How can a small helical protein hold on to a surface where aromatic side chains, exposed loop backbone and charged groups lie side by side? Nonpolar surface favors burial, whereas polar groups need new partners for the water they give up. That was the problem posed to an 81-residue minibinder by NADH-ubiquinone oxidoreductase chain E from Acidithiobacillus.

The target sequence was: MLTENALAAIAAERRKYPVDQARSALLAALRIAQEEHGWLPTELIEEVAEVLGIPSIQAFEVATFYTMYDLKPVGKHKLCVCGSVSCFLNGSDDILAHLQKRLGIGIGETTADGLFTLQEVECLGACKDAPVLHLGDRYVEHLTPEGVDALIEQLRGGSSDVR

The starting binder was: GLSKEFLLIALDPQDVNMKIEIIKLKEGQDAADKYMLEFMDYYYRKAEEYGLSEEEIYETHKFVRKYSYKEVLKIYNKKFN

In silico complex, binder last:
């Protein structure tokens, strides 16, 4: 399942660490595999472990524990909304309900067109700016239902596709 | 299956992925990766002190990923309280 490009990138990460520290390259290797494949099926996790020369259980432990890894197929845009108690008190449940209604999916599900996946996560330091969501590497803060609608329309349209 | 010790271990690290995201944003991915590996070493030691087998420890990873803190606490209270 790993391409030659992915294998070369994993080998480069592996060379950063001493022979007896192959586990240190595991997180980057799983990330490389996920970026190429879109998510981490069991067979792909096993292949990464084999390439690094570590027991497959060690790769599974990391992949199942670290939520940045997707163990199910995911949409092009992952909408990760804070579900912590502090964010709940600032109305994140209302935003989650609005997203589910607007997208027609539940939490952890992907839209039929493969464009959106909705997830609930613990918010990090942004609870006073809640309701907040992650979209890739950025936060979208002070969410309102109208702001959610605009975000969805922007992502469906793709700003580059208009031009 | 779900023992008291299993659920208590599953409750302990509920904010680790949150801390990882903060470290990633502030210090970069390599720092977040280092923190995660160090936390997993701690988590394994604590789970062993609670008497969990390697298989049970692995299953806590799936459990923590599947259930939020509030959901784990509800399961615990229903079963043991």
């Amino acid at each position: 399942m790993l391409t030659e490009n992915a294998l070369a990138a994993i080998a480069a990460e592996r060379r950063k660490y001493p022979v007896d520290q192959a586990r240190s390259a595991l997180l980057a290797a799983l990330r490389i595999a996920q970026e190429e494949h879109g998510w981490l099926p069991t067979e792909l996790i096993e292949e990464v472990a084999e390439v690094l020369g570590i027991p497959s259980i060690q790769a599974f432990e990391v992949a199942t524990f670290y939520t940045m890894y997707d163990l199910k197929p995911v949409g092009k845009h992952k909408l990760c909304v804070c579900g912590s108690v502090s964010c709940f008190l600032n109305g994140s449940d209302d935003i989650l309900a609005h997203l589910q209604k607007r997208l027609g999916i539940g939490i952890g599900e992907t839209t039929a067109d493969g464009l959106f996946t909705l997830q609930e996560v613990e918010c990090l330091g942004a609870c006073k700016d809640a309701p907040v969501l992650h979209l890739g590497d950025r936060y979208v803060e002070h969410l309102t239902p109208e702001g959610v609608d605009a975000l969805i329309e922007q992502l469906r349209g793709g700003s580059s596709d208009v031009r | 299956g779900l023992s008291k010790e299993f659920l208590l271990i599953a409750l302990d690290p509920q904010d680790v992925n949150m801390k990882i995201e903060i470290i990633k944003l502030k210090e970069g991915q390599d720092a977040a990766d280092k923190y995660m590996l160090e936390f997993m070493d701690y988590y394994y030691r604590k789970a062993e002190e609670y008497g969990l087998s390697e298989e049970e420890i692995y299953e806590t990873h799936k459990f923590v990923r599947k259930y939020s803190y509030k959901e784990v606490l509800k399961i615990y209270n229903k079963k043991f309280n």

All structures and outcomes here were predicted by a model, and none was checked by experiment. Each mutant was made from the working design, the best variant up to that point, and ranked against it.

With E21R+L25R, predicted binding was stronger. In the binder's first helix, Arg25 kept the leucine's contact with target Tyr139 and added a salt bridge to Glu141. Glu21 had rested against target Leu124 and His134, whereas Arg21 only grazed the surface. Better charge matching was a plausible reason, although neither substitution was tested alone. Both were carried forward.

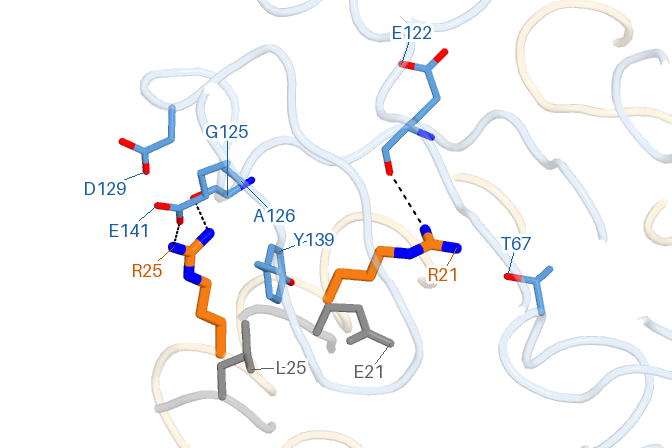
E21R+L25R, with old side chains in gray, new ones in orange, and target residues including Glu122, Asp129, Tyr139 and Glu141 in blue. Throughout, dashed lines are the polar contacts of just the one model drawn; a bond that most other predictions lack is treated as absent in the text.

N17Y+R65L was predicted to be neutral. Binder Arg65, in the third helix, had hydrogen-bonded to the backbone of target Ala63, Thr64, Tyr66 and Tyr69, while leucine merely touched Thr67. Binder Tyr17 preserved the asparagine's hydrogen bonds to Thr67. The binder also shifted, perhaps compensating for its losses, and the working design stood.

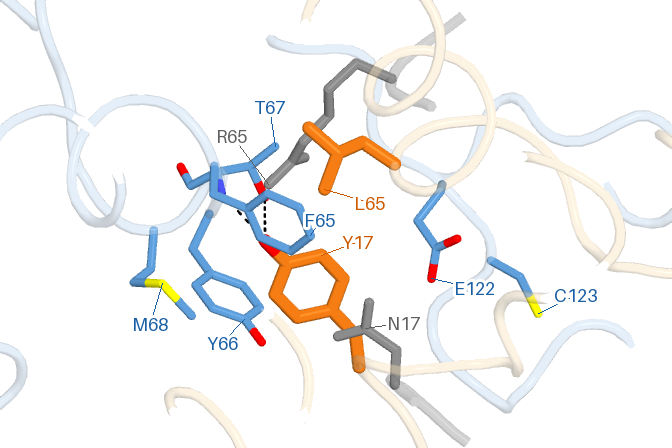
N17Y+R65L near target Phe65, Tyr66 and Thr67, with the old binder superimposed on the new pose.

Predicted affinity fell sharply with D33Y+T60L. Binder Asp33, in the second helix, had lain against target Leu27 and formed a salt bridge with Arg31, while binder Thr60 had no lasting partner. Losing that charge pair may have mattered, but the mutant could not be placed reliably on the target, so its contacts remained unknown.

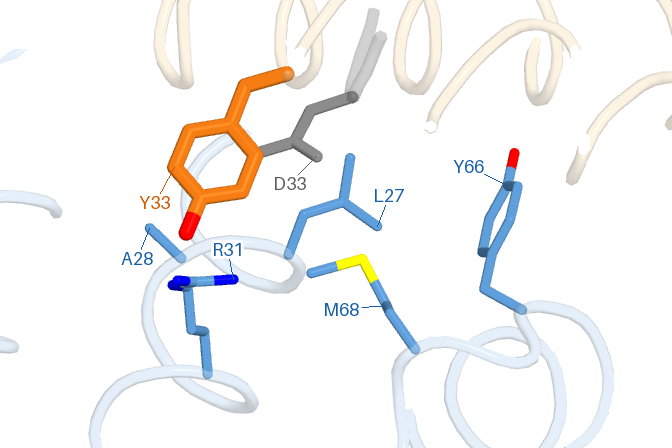
D33Y beside target Leu27, Arg31 and Tyr66.

T60M+R65F weakened predicted binding. Binder position 60 still made no consistent contact. The new phenylalanine lay against target Thr64 and Phe65, but a phenyl ring could not supply the arginine's hydrogen bonds, a likely cost in this pair.

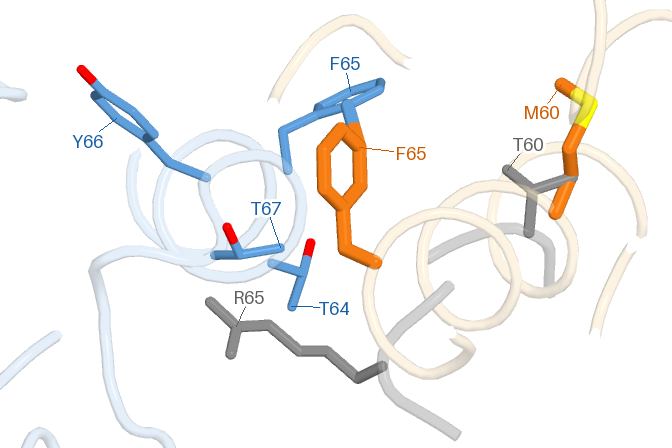
T60M+R65F near target Thr64 and Phe65, with the old binder overlaid on the new pose.

Q29V+M40I left predicted affinity about the same. In the second helix, valine barely reached target Arg31, which glutamine had contacted. Isoleucine lost the methionine's contact with target Glu61 but still covered Val62 and Phe65, suggesting that either nonpolar side chain could serve. Neither substitution was kept.

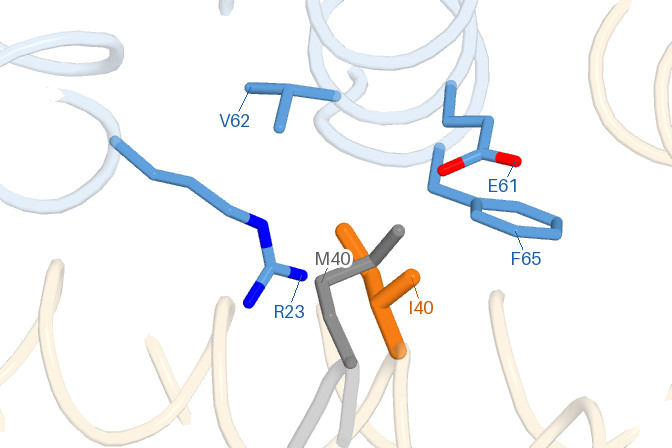
M40I among target Arg23, Glu61, Val62 and Phe65.

M36R was predicted to be deleterious. Binder Met36 had nestled against target Leu27 and Tyr66. Arginine retained those neighbors, reached Met68 and gained a hydrogen bond to Tyr66 through its own backbone. The contacts alone did not explain the decline; placing a charge in nonpolar surroundings probably cost more than they repaid.

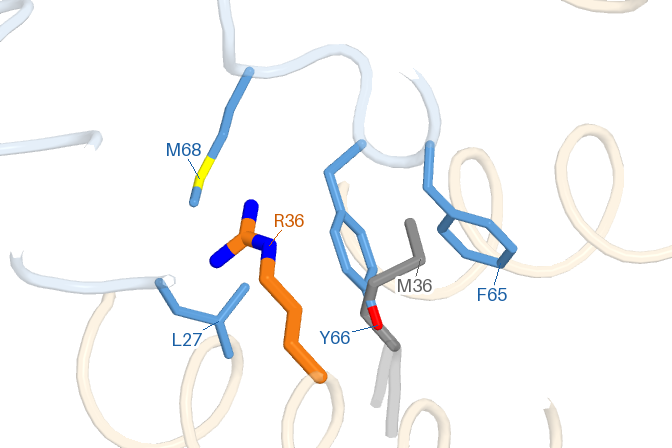
M36R with target Leu27, Tyr66 and Met68.

Predicted affinity rose with P13I+V64Q. Binder Ile13 touched target Phe65, as proline had, and nearby binder Val16 also settled against that ring. Binder Val64 had lacked a steady partner, but the longer, polar glutamine hydrogen-bonded to the backbone of target Thor64. Either substitution could have supplied the gain, and both entered the working design.

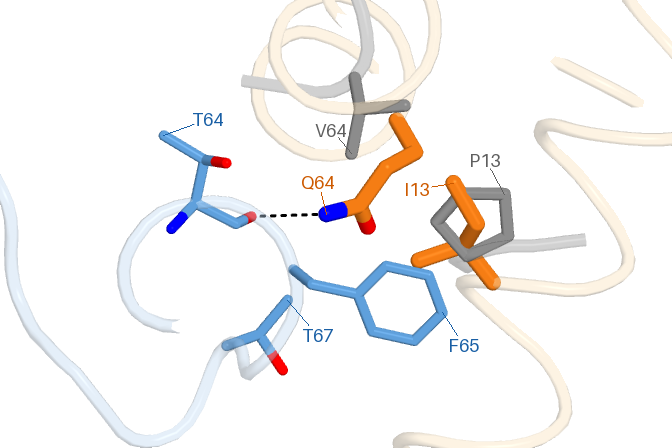
P13I+V64Q around target Thr64, Phe65 and Thr67.

R21Y made little difference to predicted binding and was set aside. The binder exchanged a hydrogen bond to target His134 for aromatic packing against His134 and Met68, apparently an even trade.

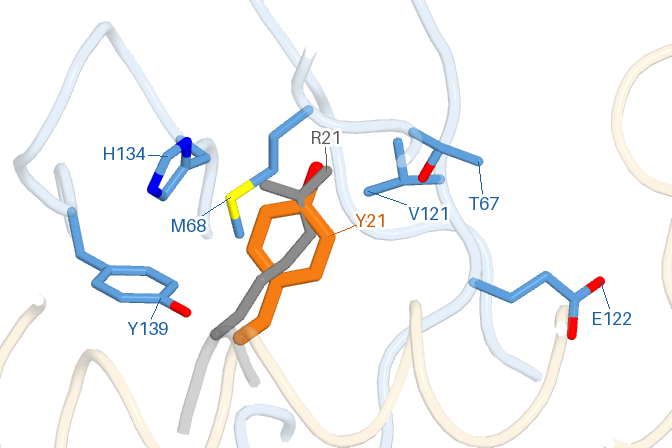
R21Y near target Met68, His134 and Tyr139.

The conservative substitution K70R was predicted to be neutral. From the binder's fourth helix, both side chains reached the backbone of target Gly83 and paired with Glu120. Arginine added a salt bridge to Asp93, but the one between binder Arg25 and target Glu141 disappeared, possibly cancelling the benefit. Lysine stayed.

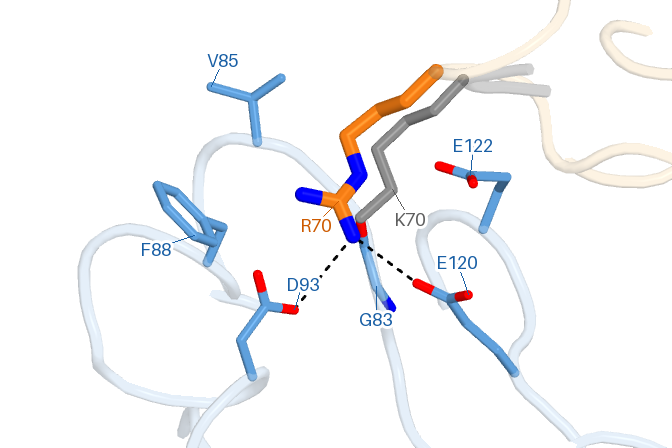
K70R with target Gly83, Asp93 and Glu120.

For V16N, predicted binding was weaker. Binder Val16 had packed against target Phe65, whereas asparagine only brushed Phe65 and Tyr66, and neighboring binder Asn17 lost a hydrogen bond to target Thr67. A polar amide seemed a poor substitute for hydrocarbon beside those rings.

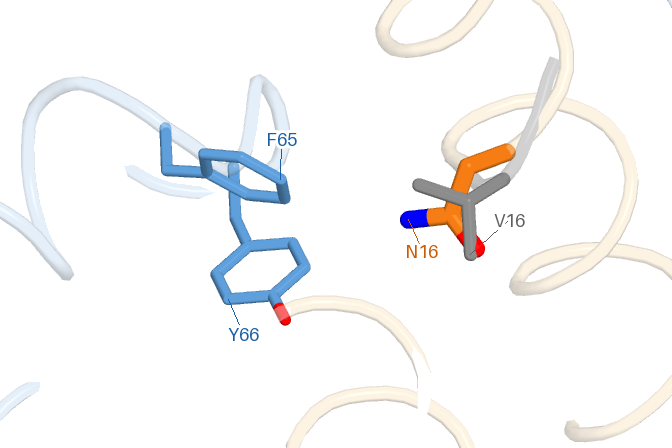
V16N beside target Phe65 and Tyr66.

N17L+R65Y was predicted to be strongly deleterious. Leucine gave up the asparagine's hydrogen bonds to target Phe65 and Thr67, and tyrosine replaced the arginine's backbone network with simple packing against Thr67. The binder moved, and its Ile13 and Val16 left target Phe65. Removing both polar attachments to this stretch probably left too little to hold it in register.

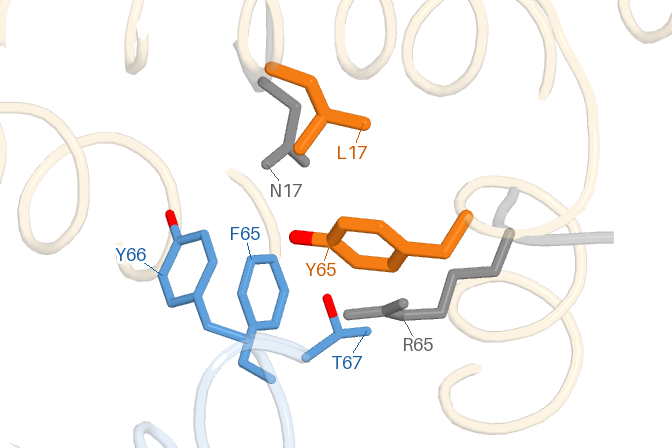
N17L+R65Y near target Phe65, Tyr66 and Thr67, with the old binder superimposed on the new pose.

Predicted affinity held steady with D41A. Alanine removed the binder's salt bridge to target Arg23 and offered no contact in return. That pairing apparently contributed little, as often happens where water competes for charges. The working design was unchanged.

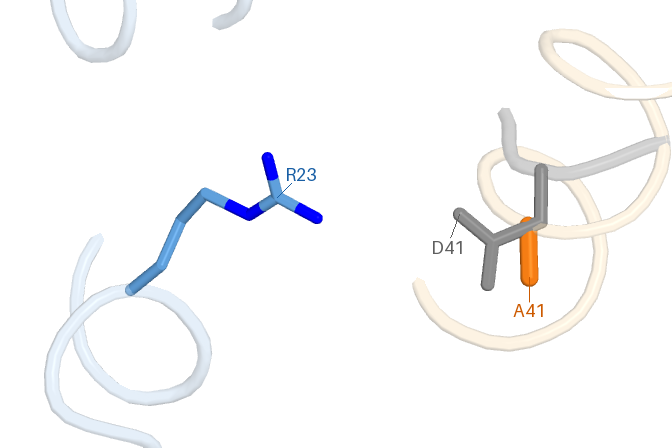
D41A opposite target Arg23.

K19Y+R65D lowered predicted affinity. Binder Lys19 had only skimmed target Leu124, and neither new side chain engaged the target consistently. Aspartate was the likelier cause, being short and unable to donate hydrogen bonds to backbone carbonyls, but the pair did not isolate it.

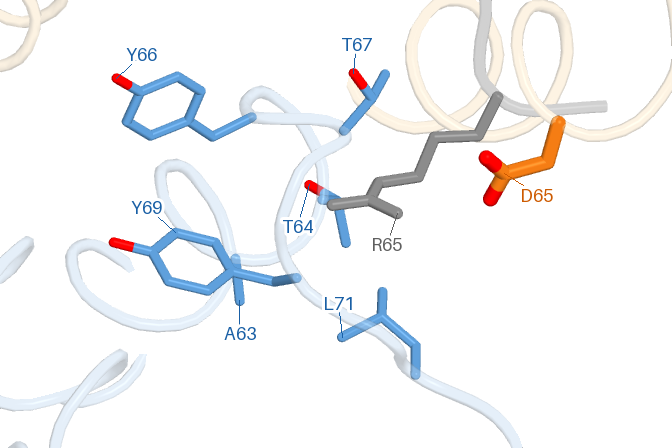
R65D with target Ala63, Thr64, Tyr66 and Tyr69.

F39Q was predicted to be beneficial. Binder Phe39, in the second helix, had leaned on target Phe65, which glutamine scarcely reached. Elsewhere, binder Gln64 gained a hydrogen bond to the backbone of Phe65 and binder Leu37 met target Arg23, while binder Tyr43 and Tyr44 lost contacts. Removing a bulky ring may have let the interface settle, though the contacts gave no clear explanation. Gln39 was carried forward.

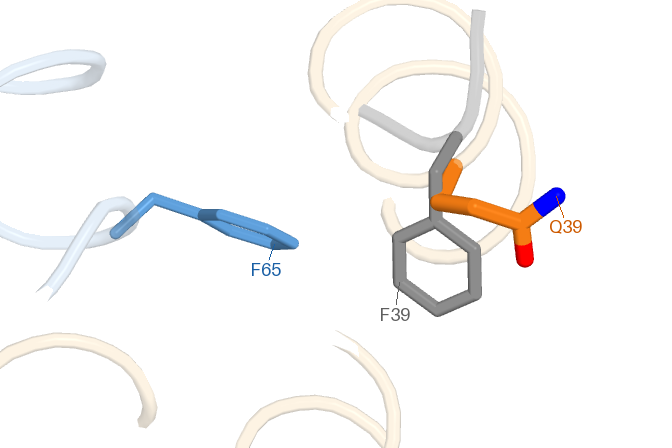
F39Q beside target Phe65.

With V16W+N17Y, predicted binding was much weaker. Tryptophan still touched target Phe65, but tyrosine kept only the hydrogen bond to the backbone of target Thr67. Binder Arg25 lost its salt bridge to target Glu141, and binder Asp30 came near both the like-charged Glu13 and the oppositely charged Lys16 of the target. Since N17Y had been tolerated in another pair, tryptophan or crowding between adjacent large rings may have been responsible.

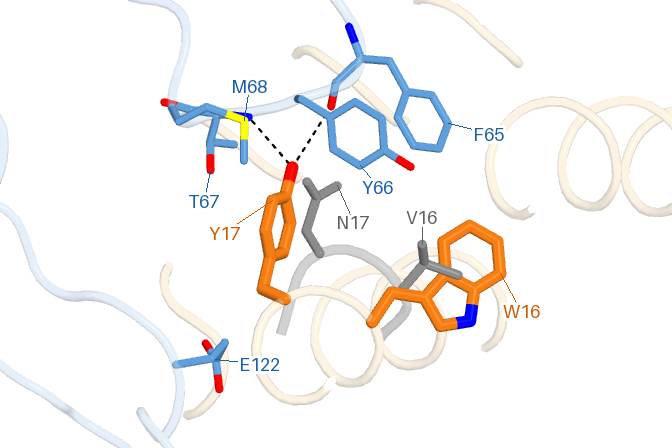
V16W+N17Y near target Phe65, Tyr66, Thr67 and Glu122.

M18R+R65H produced no clear change in predicted binding and was not adopted. Binder Arg18 contacted target Glu122 as methionine had. Histidine preserved the packing against target Thr64, Thr67 and Leu71 and the hydrogen bond to the backbone of Tyr69, perhaps enough of the old arginine's role in this combination.

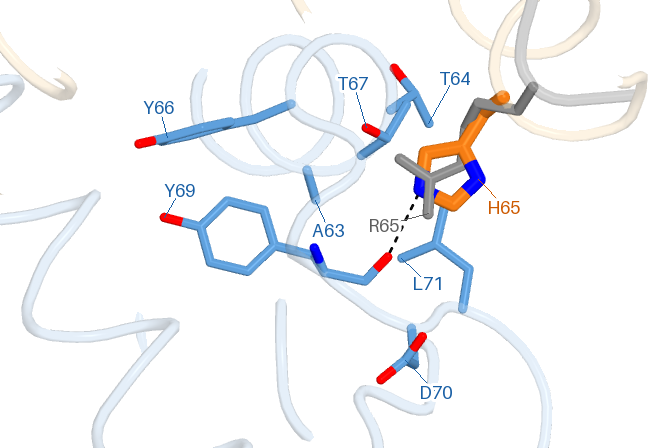
R65H among target Thr64, Thr67, Tyr69 and Leu71.

Predicted affinity fell with H61R+R65Y. In the third helix, Arg61 kept most of the histidine's contacts but lost its hydrogen bond to the backbone of target Glu61. Binder Tyr65 made only glancing contact with the stretch that arginine had gripped. Lost backbone bonding at either position could have accounted for the result.

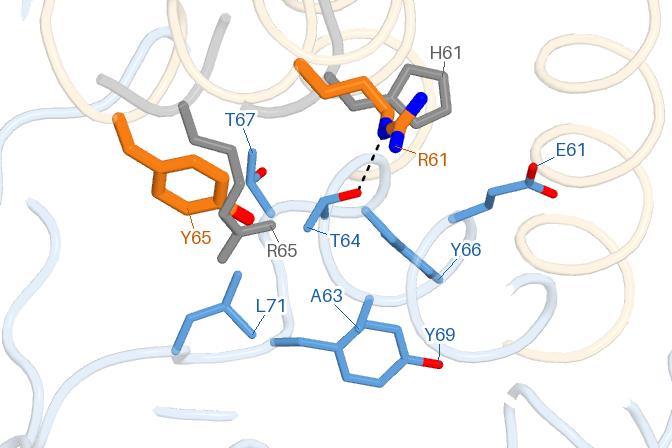
H61R+R65Y with target Glu61, Thr64, Tyr66 and Tyr69.

The best variant overall carried P13I+E21R+L25R+F39Q+V64Q. Its predicted binding was far stronger than that of the starting binder, and its interface was modelled with confidence.

Its sequence was: GLSKEFLLIALDIQDVNMKIRIIKRKEGQDAADKYMLEQMDYYYRKAEEYGLSEEEIYETHKFQRKYSYKEVLKIYNKKFN

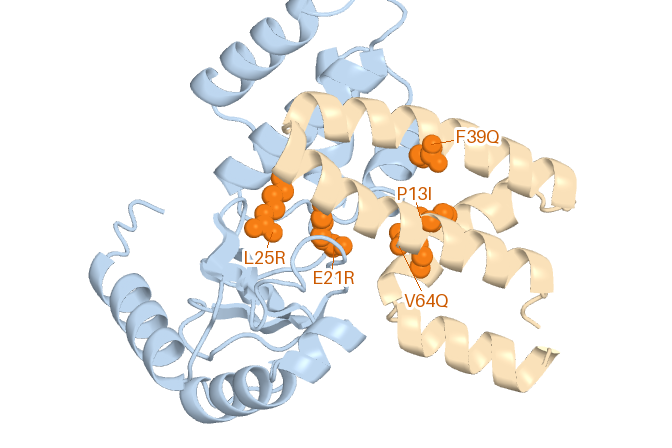
The whole final complex, with the target in pale blue, the binder in pale orange and side chains that differ from the start as orange spheres.

The predictions favored a nonpolar center, with binder Ile13, Val16, Ile20, Met36 and Met40 covering target Leu27, Val62, Phe65 and Tyr66. Asparagine at 16 and arginine at 36 were disfavored, yet at 39 glutamine did better than an aromatic ring.

Around that center, they favored hydrogen-bond donors facing the target backbone from Glu61 to Tyr69, supplied by binder Asn17, His61, Gln64 and Arg65. Arg65 was only ever replaced in pairs: those containing leucine or histidine were tolerated, and those containing phenylalanine, tyrosine or aspartate were disfavored.

At the edges, the predictions favored binder Arg21 and Arg25 together near target Glu122, Asp129 and Glu141, and probably Asp33 opposite target Arg31, while binder Asp41 was dispensable. They argued most strongly against pairing large rings at binder positions 16 and 17, stripping the hydrogen bonds from 17 and 65 together, and the combination that removed Asp33.